Mutating a nanobody against a Leptospira protein

Our target is the polymerase beta nucleotidyltransferase domain-containing protein from Leptospira.

Here is its sequence, which may cover just one domain: MKIETKKELIEELTKIKPILNNDFGVLKIGIFGSFAKDTVNSNSDVDLLVEMKSPDFDSFVGLKIFLENLFERNVDLVRKRNQIKPSFLNRIQKDIINV

And here is the starting nanobody, numbered sequentially along the chain: EVQLVESGGGVVQPGGSLRLSCAASGSDISIPYAMWYRQAAGIERELIATINKNDNTSYVDSVKGRFTISRDNSENTMYLQMNSLRAEDTGLYYCAALIRRGGKLGMYWGQGTLVTVSS

Modelled complex:
């Protein structure tokens, strides 16, 4: 189902959060970018900041592919880790929606 | 080259059982994540069950307790055991999987198998 609004994205992520935890090791997930700001258009990506338990290639790339199929949109996954630039975190912090 | 093929669909009475199979073809593949979807007429396709590489399983509420996803990695085959079937379970059932081959990970879909629950 193509996700078109912030409300739909929050609802779907909340619904599947147990699956994301169980199947992909997702501990925390936050929405940023156009969906968090309610500036979505037909070409907008779903931008997500995720914290994952012991991620590997299959879990991280697999999560991206799984969500893209579910949401029918491109998904930009950013994994929270020590190497993330502080300027990036500061920019998204005011708009981020933790689910 | 890589194909998923479902089987086991058919007509069954309410309260009955069916077992769906989904076989992945191809050499030197691994399947870290497998799924079953279903689609009733006029409704968008719904994810119903998942299994990851550690055999952790997940289900949507509408099938929890009645359906069981499993797999046999030695045969690259996934199964969906469907018990206590109801009329609302009627639909096309698709298997889907994340499959790794040659260092590439991709999403693959089967053709679907029809399940009809009718008196």
């Amino acid at each position: 189902m193509k996700i078109e609004t912030k409300k739909e994205l929050i609802e779907e992520l909340t619904k599947i959060k147990p699956i994301l935890n169980n199947d992909f090791g997702v501990l925390k997930i936050g929405i940023f970018g156009s969906f968090a700001k309610d500036t979505v258009n037909s070409n907008s990506d779903v931008d997500l900041l995720v914290e994952m338990k012991s991620p590997d290639f299959d879990s991280f790339v697999g999560l991206k592919i799984f969500l893209e199929n579910l949401f029918e949109r491109n998904v930009d996954l950013v994994r929270k880790r020590n190497q993330i630039k502080p300027s990036f975190l500061n920019r998204i912090q005011k708009d981020i929606i933790n689910v | 080259e890589v194909q998923l093929v479902e089987s086991g669909g058919g007509v069954v009475q309410p309260g009955g059982s069916l077992r769906l199979s989904c076989a992945a073809s191809g050499s030197d593949i691994s399947i870290p994540y497998a799924m079953w979807y279903r689609q009733a007429a006029g409704i968008e396709r719904e994810l119903i069950a998942t299994i990851n590489k550690n055999d952790n399983t997940s289900y949507v509420d509408s099938v929890k307790g009645r359906f069981t996803i499993s797999r046999d990695n030695s045969e690259n085959t996934m199964y969906l055991q469907m018990n206590s079937l109801r009329a609302e379970d009627t639909g096309l059932y698709y298997c889907a999987a994340l499959i790794r081959r040659g260092g590439k990970l991709g999403m693959y879909w089967g053709q679907g198998t029809l399940v009809t629950v009718s008196s």

All structures and effects on binding are computed predictions, and none has been checked by experiment.

We begin with L98Y and R100V in the nanobody's CDR3, a pair predicted to be strongly damaging. In the starting design, our baseline, Leu98 rests against the target's helical Gly62 and Ile65, while Arg100 lies against target Phe57 and forms a salt bridge with target Asp58. The mutant cannot be placed reliably. Tyrosine may be too bulky, and valine cannot keep the salt bridge, but we cannot apportion the blame.

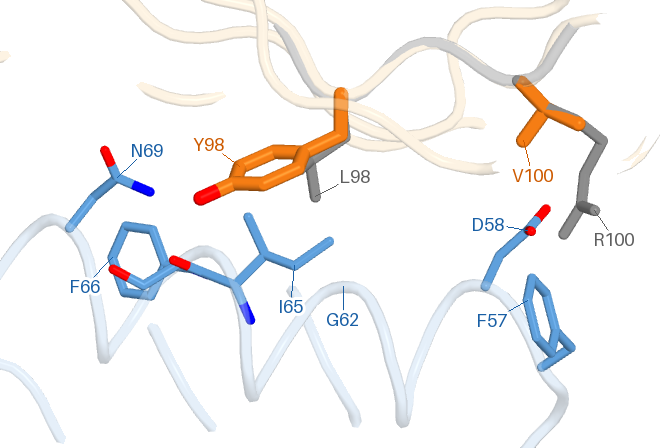
L98Y and R100V are laid onto the earlier pose near target Phe57, Asp58, Gly62 and Ile65, with old side chains gray, new ones orange and target residues blue. These views use one predicted model apiece and draw its polar contacts as dashes; the text goes by what most predictions agree on, which may be fewer bonds.

Next comes L105G, also in CDR3, and the prediction is that it is damaging. Leu105 covers the target's Val61 and Ile65. The mutant's binding geometry is uncertain, but glycine has no side chain to cover that hydrophobic surface, and it may also loosen the loop.

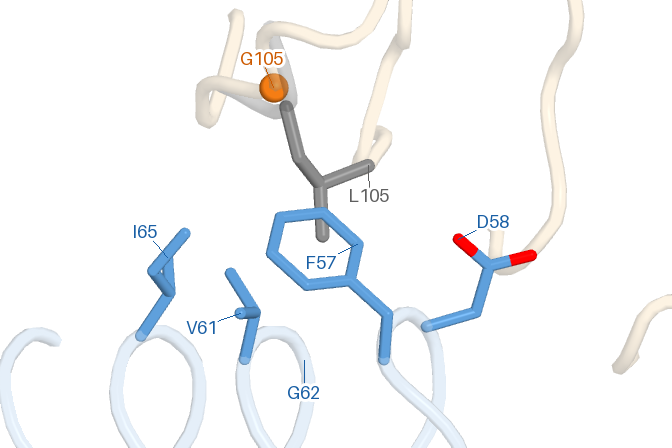
L105G is shown beside target Val61 and Ile65.

Now take Y33K in CDR1 with G103F in CDR3. This mutant is predicted to be damaging. Tyr33 hydrogen-bonds to target Asp23 and nestles against that residue, Phe24 and Phe66, whereas the nanobody's Gly103 only grazes target Phe57. No dependable complex emerges. Lysine is probably a poor substitute for a ring among aromatic neighbors, though the new phenylalanine could also contribute.

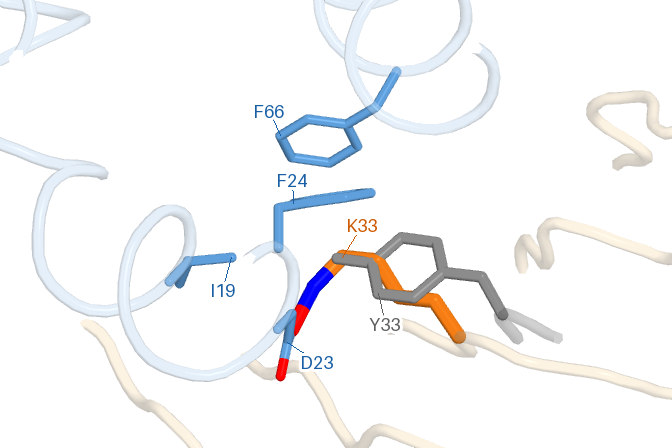
Y33K is shown with target Asp23, Phe24 and Phe66.

With P32H, in CDR1, we get a mutation predicted to be advantageous. Proline sits against target Asp58, and so does histidine, so the contacts here do not explain the gain. A polar ring may simply suit this acidic neighbor better. His32 joins the baseline.

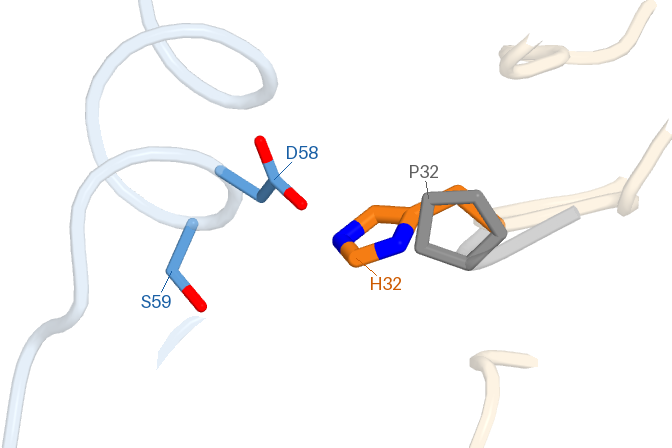
P32H is shown next to target Asp58 and Ser59.

Back in CDR3, M107Q is predicted to be advantageous. Both side chains lean on target Asn69, but in the mutant the nanobody's framework Trp109 also hydrogen-bonds to it. Glutamine's amide plausibly fits this polar spot and accommodates the neighboring bond. We carry Gln107 forward.

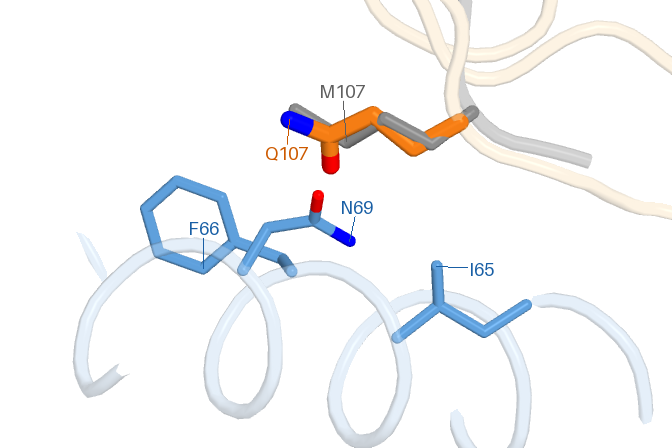
M107Q is shown with target Ile65, Phe66 and Asn69.

Turning to CDR2, we try T50V, which is predicted to be severely damaging. Thr50 donates a hydrogen bond to target Asp23. Valine has nearly the same shape, with a methyl in place of the hydroxyl. The mutant gives no trustworthy structure, but losing that bond is the likely cause.

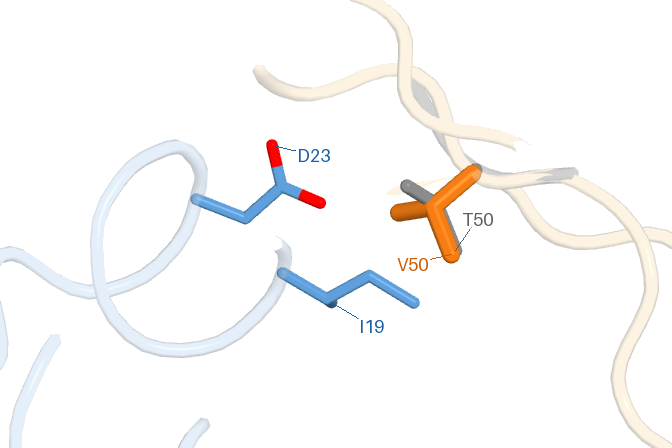
T50V is shown near target Ile19 and Asp23.

What about L98I in CDR3? It is predicted to be strongly damaging. Isoleucine keeps leucine's contacts with target Gly62 and Ile65 and adds Phe66. Elsewhere, the nanobody's Asn52 settles against target Asp23, and its Leu105 trades target Ile65 for Asp58. That trade might cost some hydrophobic burial, but the contacts do not account for so large a loss.

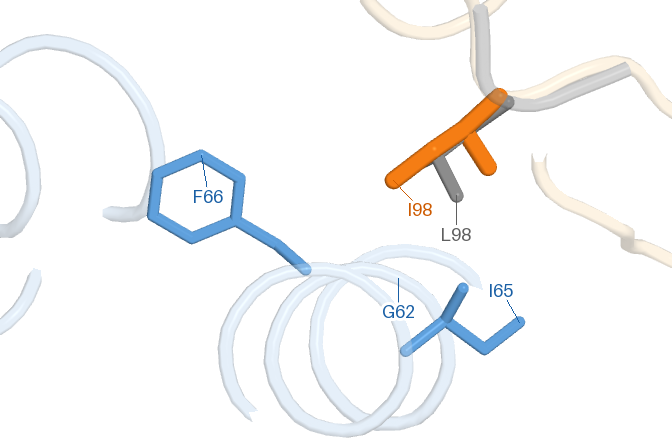
L98I is shown against target Gly62, Ile65 and Phe66.

Combining N52H in CDR2 with L98V in CDR3 is predicted to be very damaging. In the baseline, Asn52 hydrogen-bonds to the backbone of target Asp23, and Leu98 reaches target Gly62 and Ile65. Histidine may miss that bond and valine may fall short of the helix, but without a reliable complex either idea remains a guess.

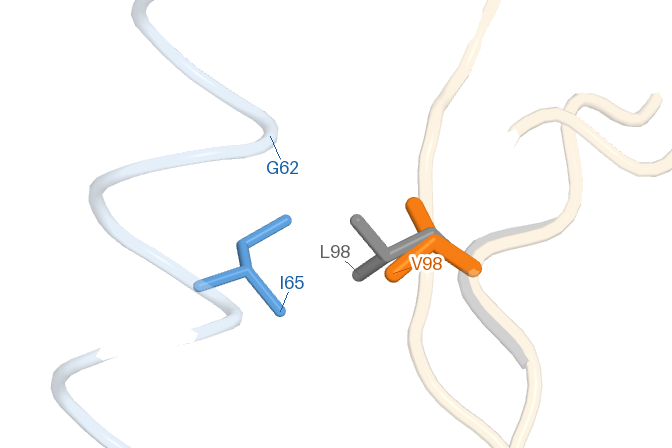
L98V is shown facing target Gly62 and Ile65.

Now we pair L98I with G106D, both in CDR3, and the result is predicted to be advantageous. Ile98 again adds target Phe66, and Leu105 again moves from target Ile65 to Asp58. Nanobody position 106 only brushes target Ile65, whether it holds glycine or aspartate. Since L98I alone does badly on this same baseline, G106D makes the difference, at least alongside isoleucine. The contacts do not say why; perhaps replacing a flexible glycine steadies the loop. Both mutations enter the baseline.

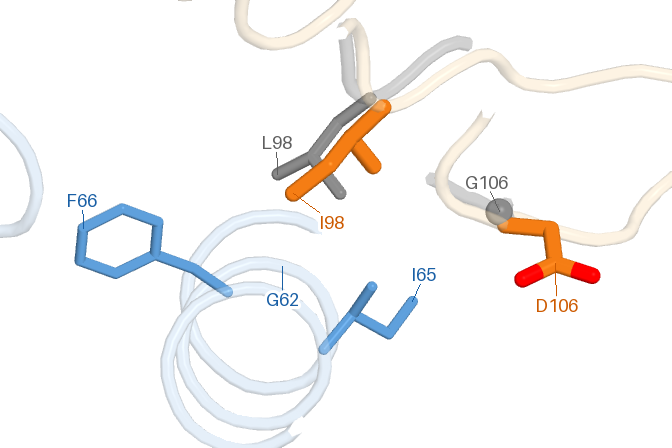
L98I and G106D are shown with target Gly62, Ile65 and Phe66.

Our next mutant carries Y33F in CDR1 and N52D in CDR2, and it is predicted to be severely damaging. Phenylalanine preserves the packing against target Asp23, Phe24 and Phe66 but lacks the hydroxyl that bonds to Asp23. The nanobody's Asp52 gives up asparagine's bond to the target backbone and brings a negative charge close to that same aspartate. Lost bonds and repulsion probably outweigh a new contact between nanobody Thr50 and target Ile19.

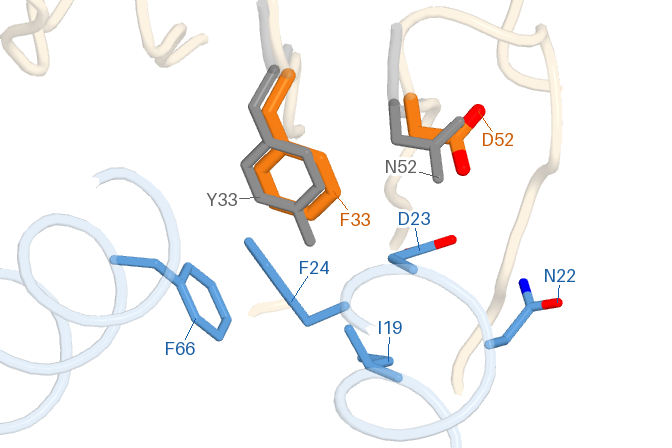
Y33F and N52D are shown around target Asp23, Phe24 and Phe66.

Within CDR2, K53N together with N56K is predicted to be advantageous. Lys53, which forms a salt bridge with target Asp56 in the starting design, by now only skims target Asp58, and Asn53 makes no consistent contact. Nanobody position 56 stays at the fringe of target Asn22 and Asp23 with either side chain. The contacts offer no clear explanation, and we keep both mutations.

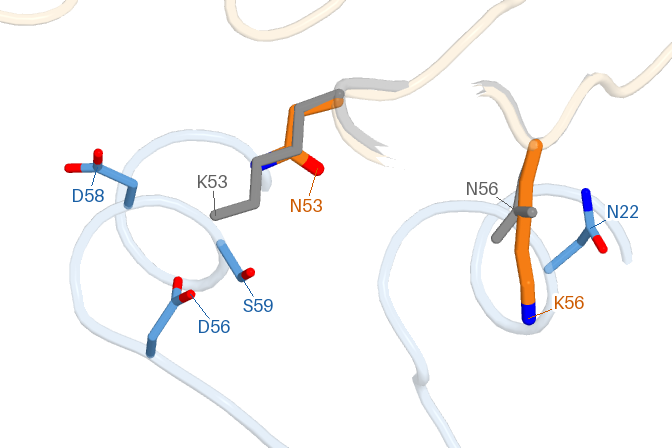
K53N and N56K are shown with target Asn22, Asp56 and Asp58.

Reversing one of them, K56N, is predicted to be tolerated, with essentially no change. Either residue makes only glancing contact with target Asn22 and Asp23. This suggests that the preceding gain comes mainly from K53N. The baseline retains Lys56.

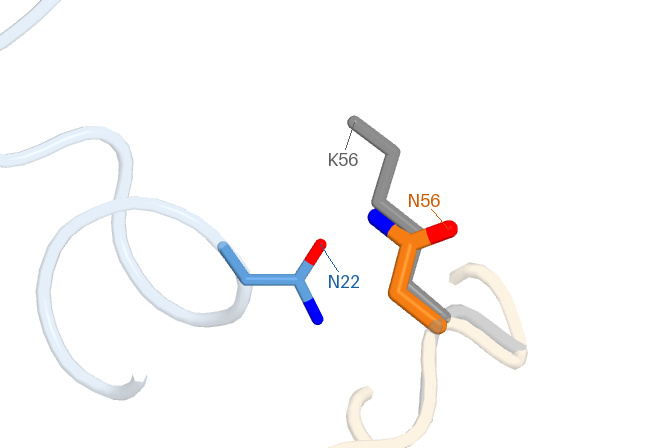
K56N is shown near target Asn22.

We return to T50V on the current baseline, where it is predicted to be damaging. Valine rests against target Ile19 and Asp23 but cannot make threonine's hydrogen bond. The nanobody's Tyr33 also loses its bond and packing with Asp23, and His32 loses a bond it has by now formed with the backbone of target Asp58. Trp109 gains packing against target Asn69, evidently too little to compensate. One small hydroxyl seems to help hold its neighbors in register.

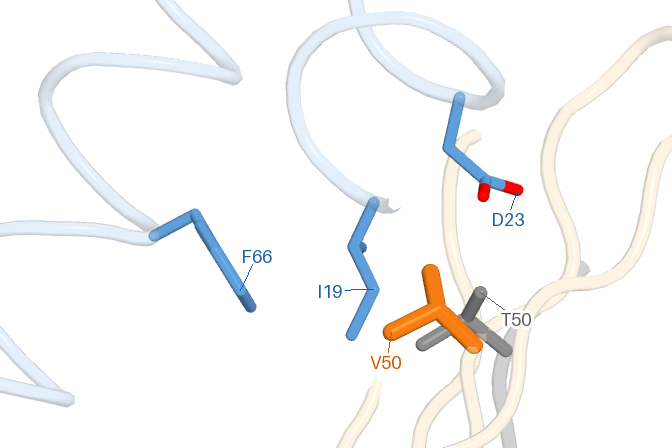
T50V is shown with target Ile19, Asp23 and Phe66.

Consider Y33S in CDR1 with Q107K in CDR3, a combination predicted to be strongly damaging. We have no credible placement for this mutant. Serine is probably too small to span target Asp23, Phe24 and Phe66 as tyrosine does, and lysine puts a charge where neutral glutamine meets target Asn69. Either could matter.

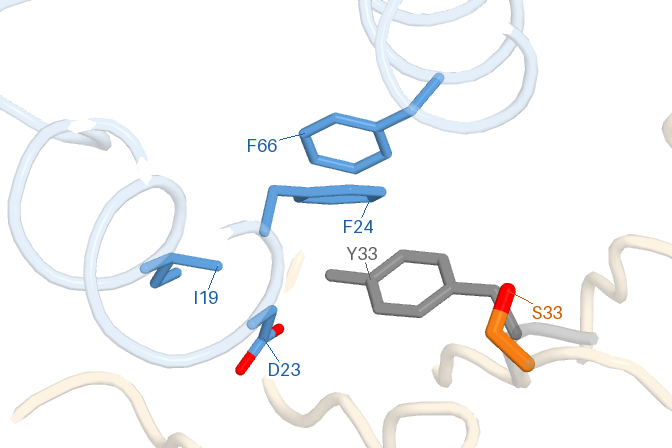
Y33S is laid onto the earlier pose beside target Asp23, Phe24 and Phe66.

Then we have Y33K with N52R, in CDR1 and CDR2, which is predicted to be very damaging. Both original residues touch and hydrogen-bond to target Asp23. You might expect positive charges to suit an aspartate, yet no convincing complex forms in the model. Shape and precise bonding appear to count for more here than opposite charge.

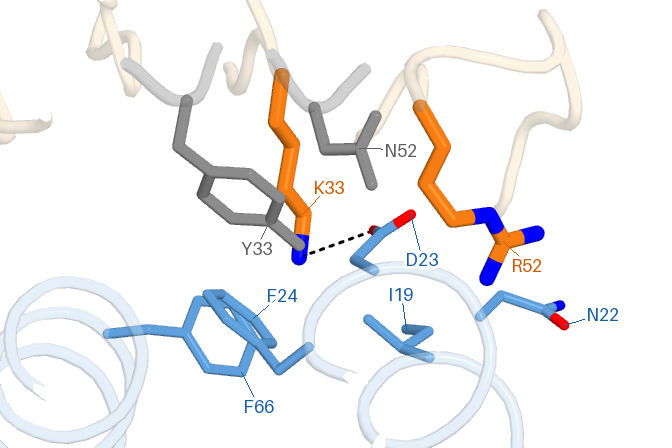
Y33K and N52R are shown around target Asn22, Asp23, Phe24 and Phe66.

Restoring two starting CDR3 residues, with I98L and Q107M, is predicted to be severely damaging. Leucine keeps target Gly62 and Ile65 but loses Phe66, while methionine still meets target Asn69. Target Asp58 also loses its backbone bond to His32 and its contact with Leu105. The effect seems to spread across the loops, though we cannot separate the two mutations.

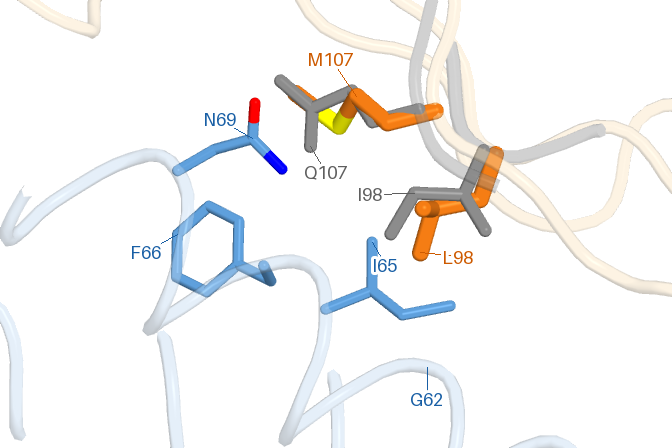
I98L and Q107M are shown with target Gly62, Ile65, Phe66 and Asn69.

The best design therefore carries P32H, K53N, N56K, L98I, G106D and M107Q. It is predicted to be far better than the start, and its interface is modeled with confidence.

Here is its sequence: EVQLVESGGGVVQPGGSLRLSCAASGSDISIHYAMWYRQAAGIERELIATINNNDKTSYVDSVKGRFTISRDNSENTMYLQMNSLRAEDTGLYYCAAIIRRGGKLDQYWGQGTLVTVSS

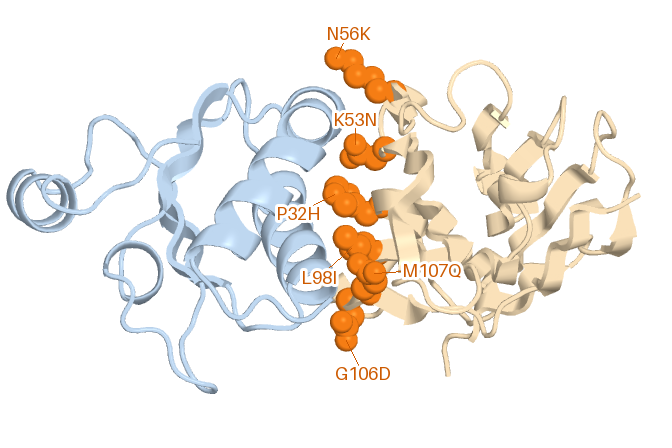
The whole final complex shows the target in pale blue and the nanobody in pale orange, with side chains that differ from the start as orange spheres.

So what does this target want? Around its Asn22 and Asp23, the predictions favor neutral hydrogen-bonding partners: the nanobody's Tyr33, Thr50 and Asn52, supported by its Ser58 and the backbone of Thr57. Across the target's Val61, Gly62, Ile65 and Phe66, they favor hydrophobic cover, supplied by the Tyr33 ring, Met35, Leu47, Leu105 and Ile98, with isoleucine favored only in the company of Asp106. At the polar edges, the nanobody's His32 and Arg100 engage target Asp58, and its Gln107 and Trp109 engage target Asn69. Asparagine is preferred to lysine at nanobody position 53, while position 56 accepts either.

The predictions argue against removing the nanobody's Thr50 hydroxyl or Leu105 side chain. With less certainty, because those mutations come in pairs, they also disfavor replacing Tyr33, putting charge or bulk at position 52, and placing tyrosine or valine at position 98.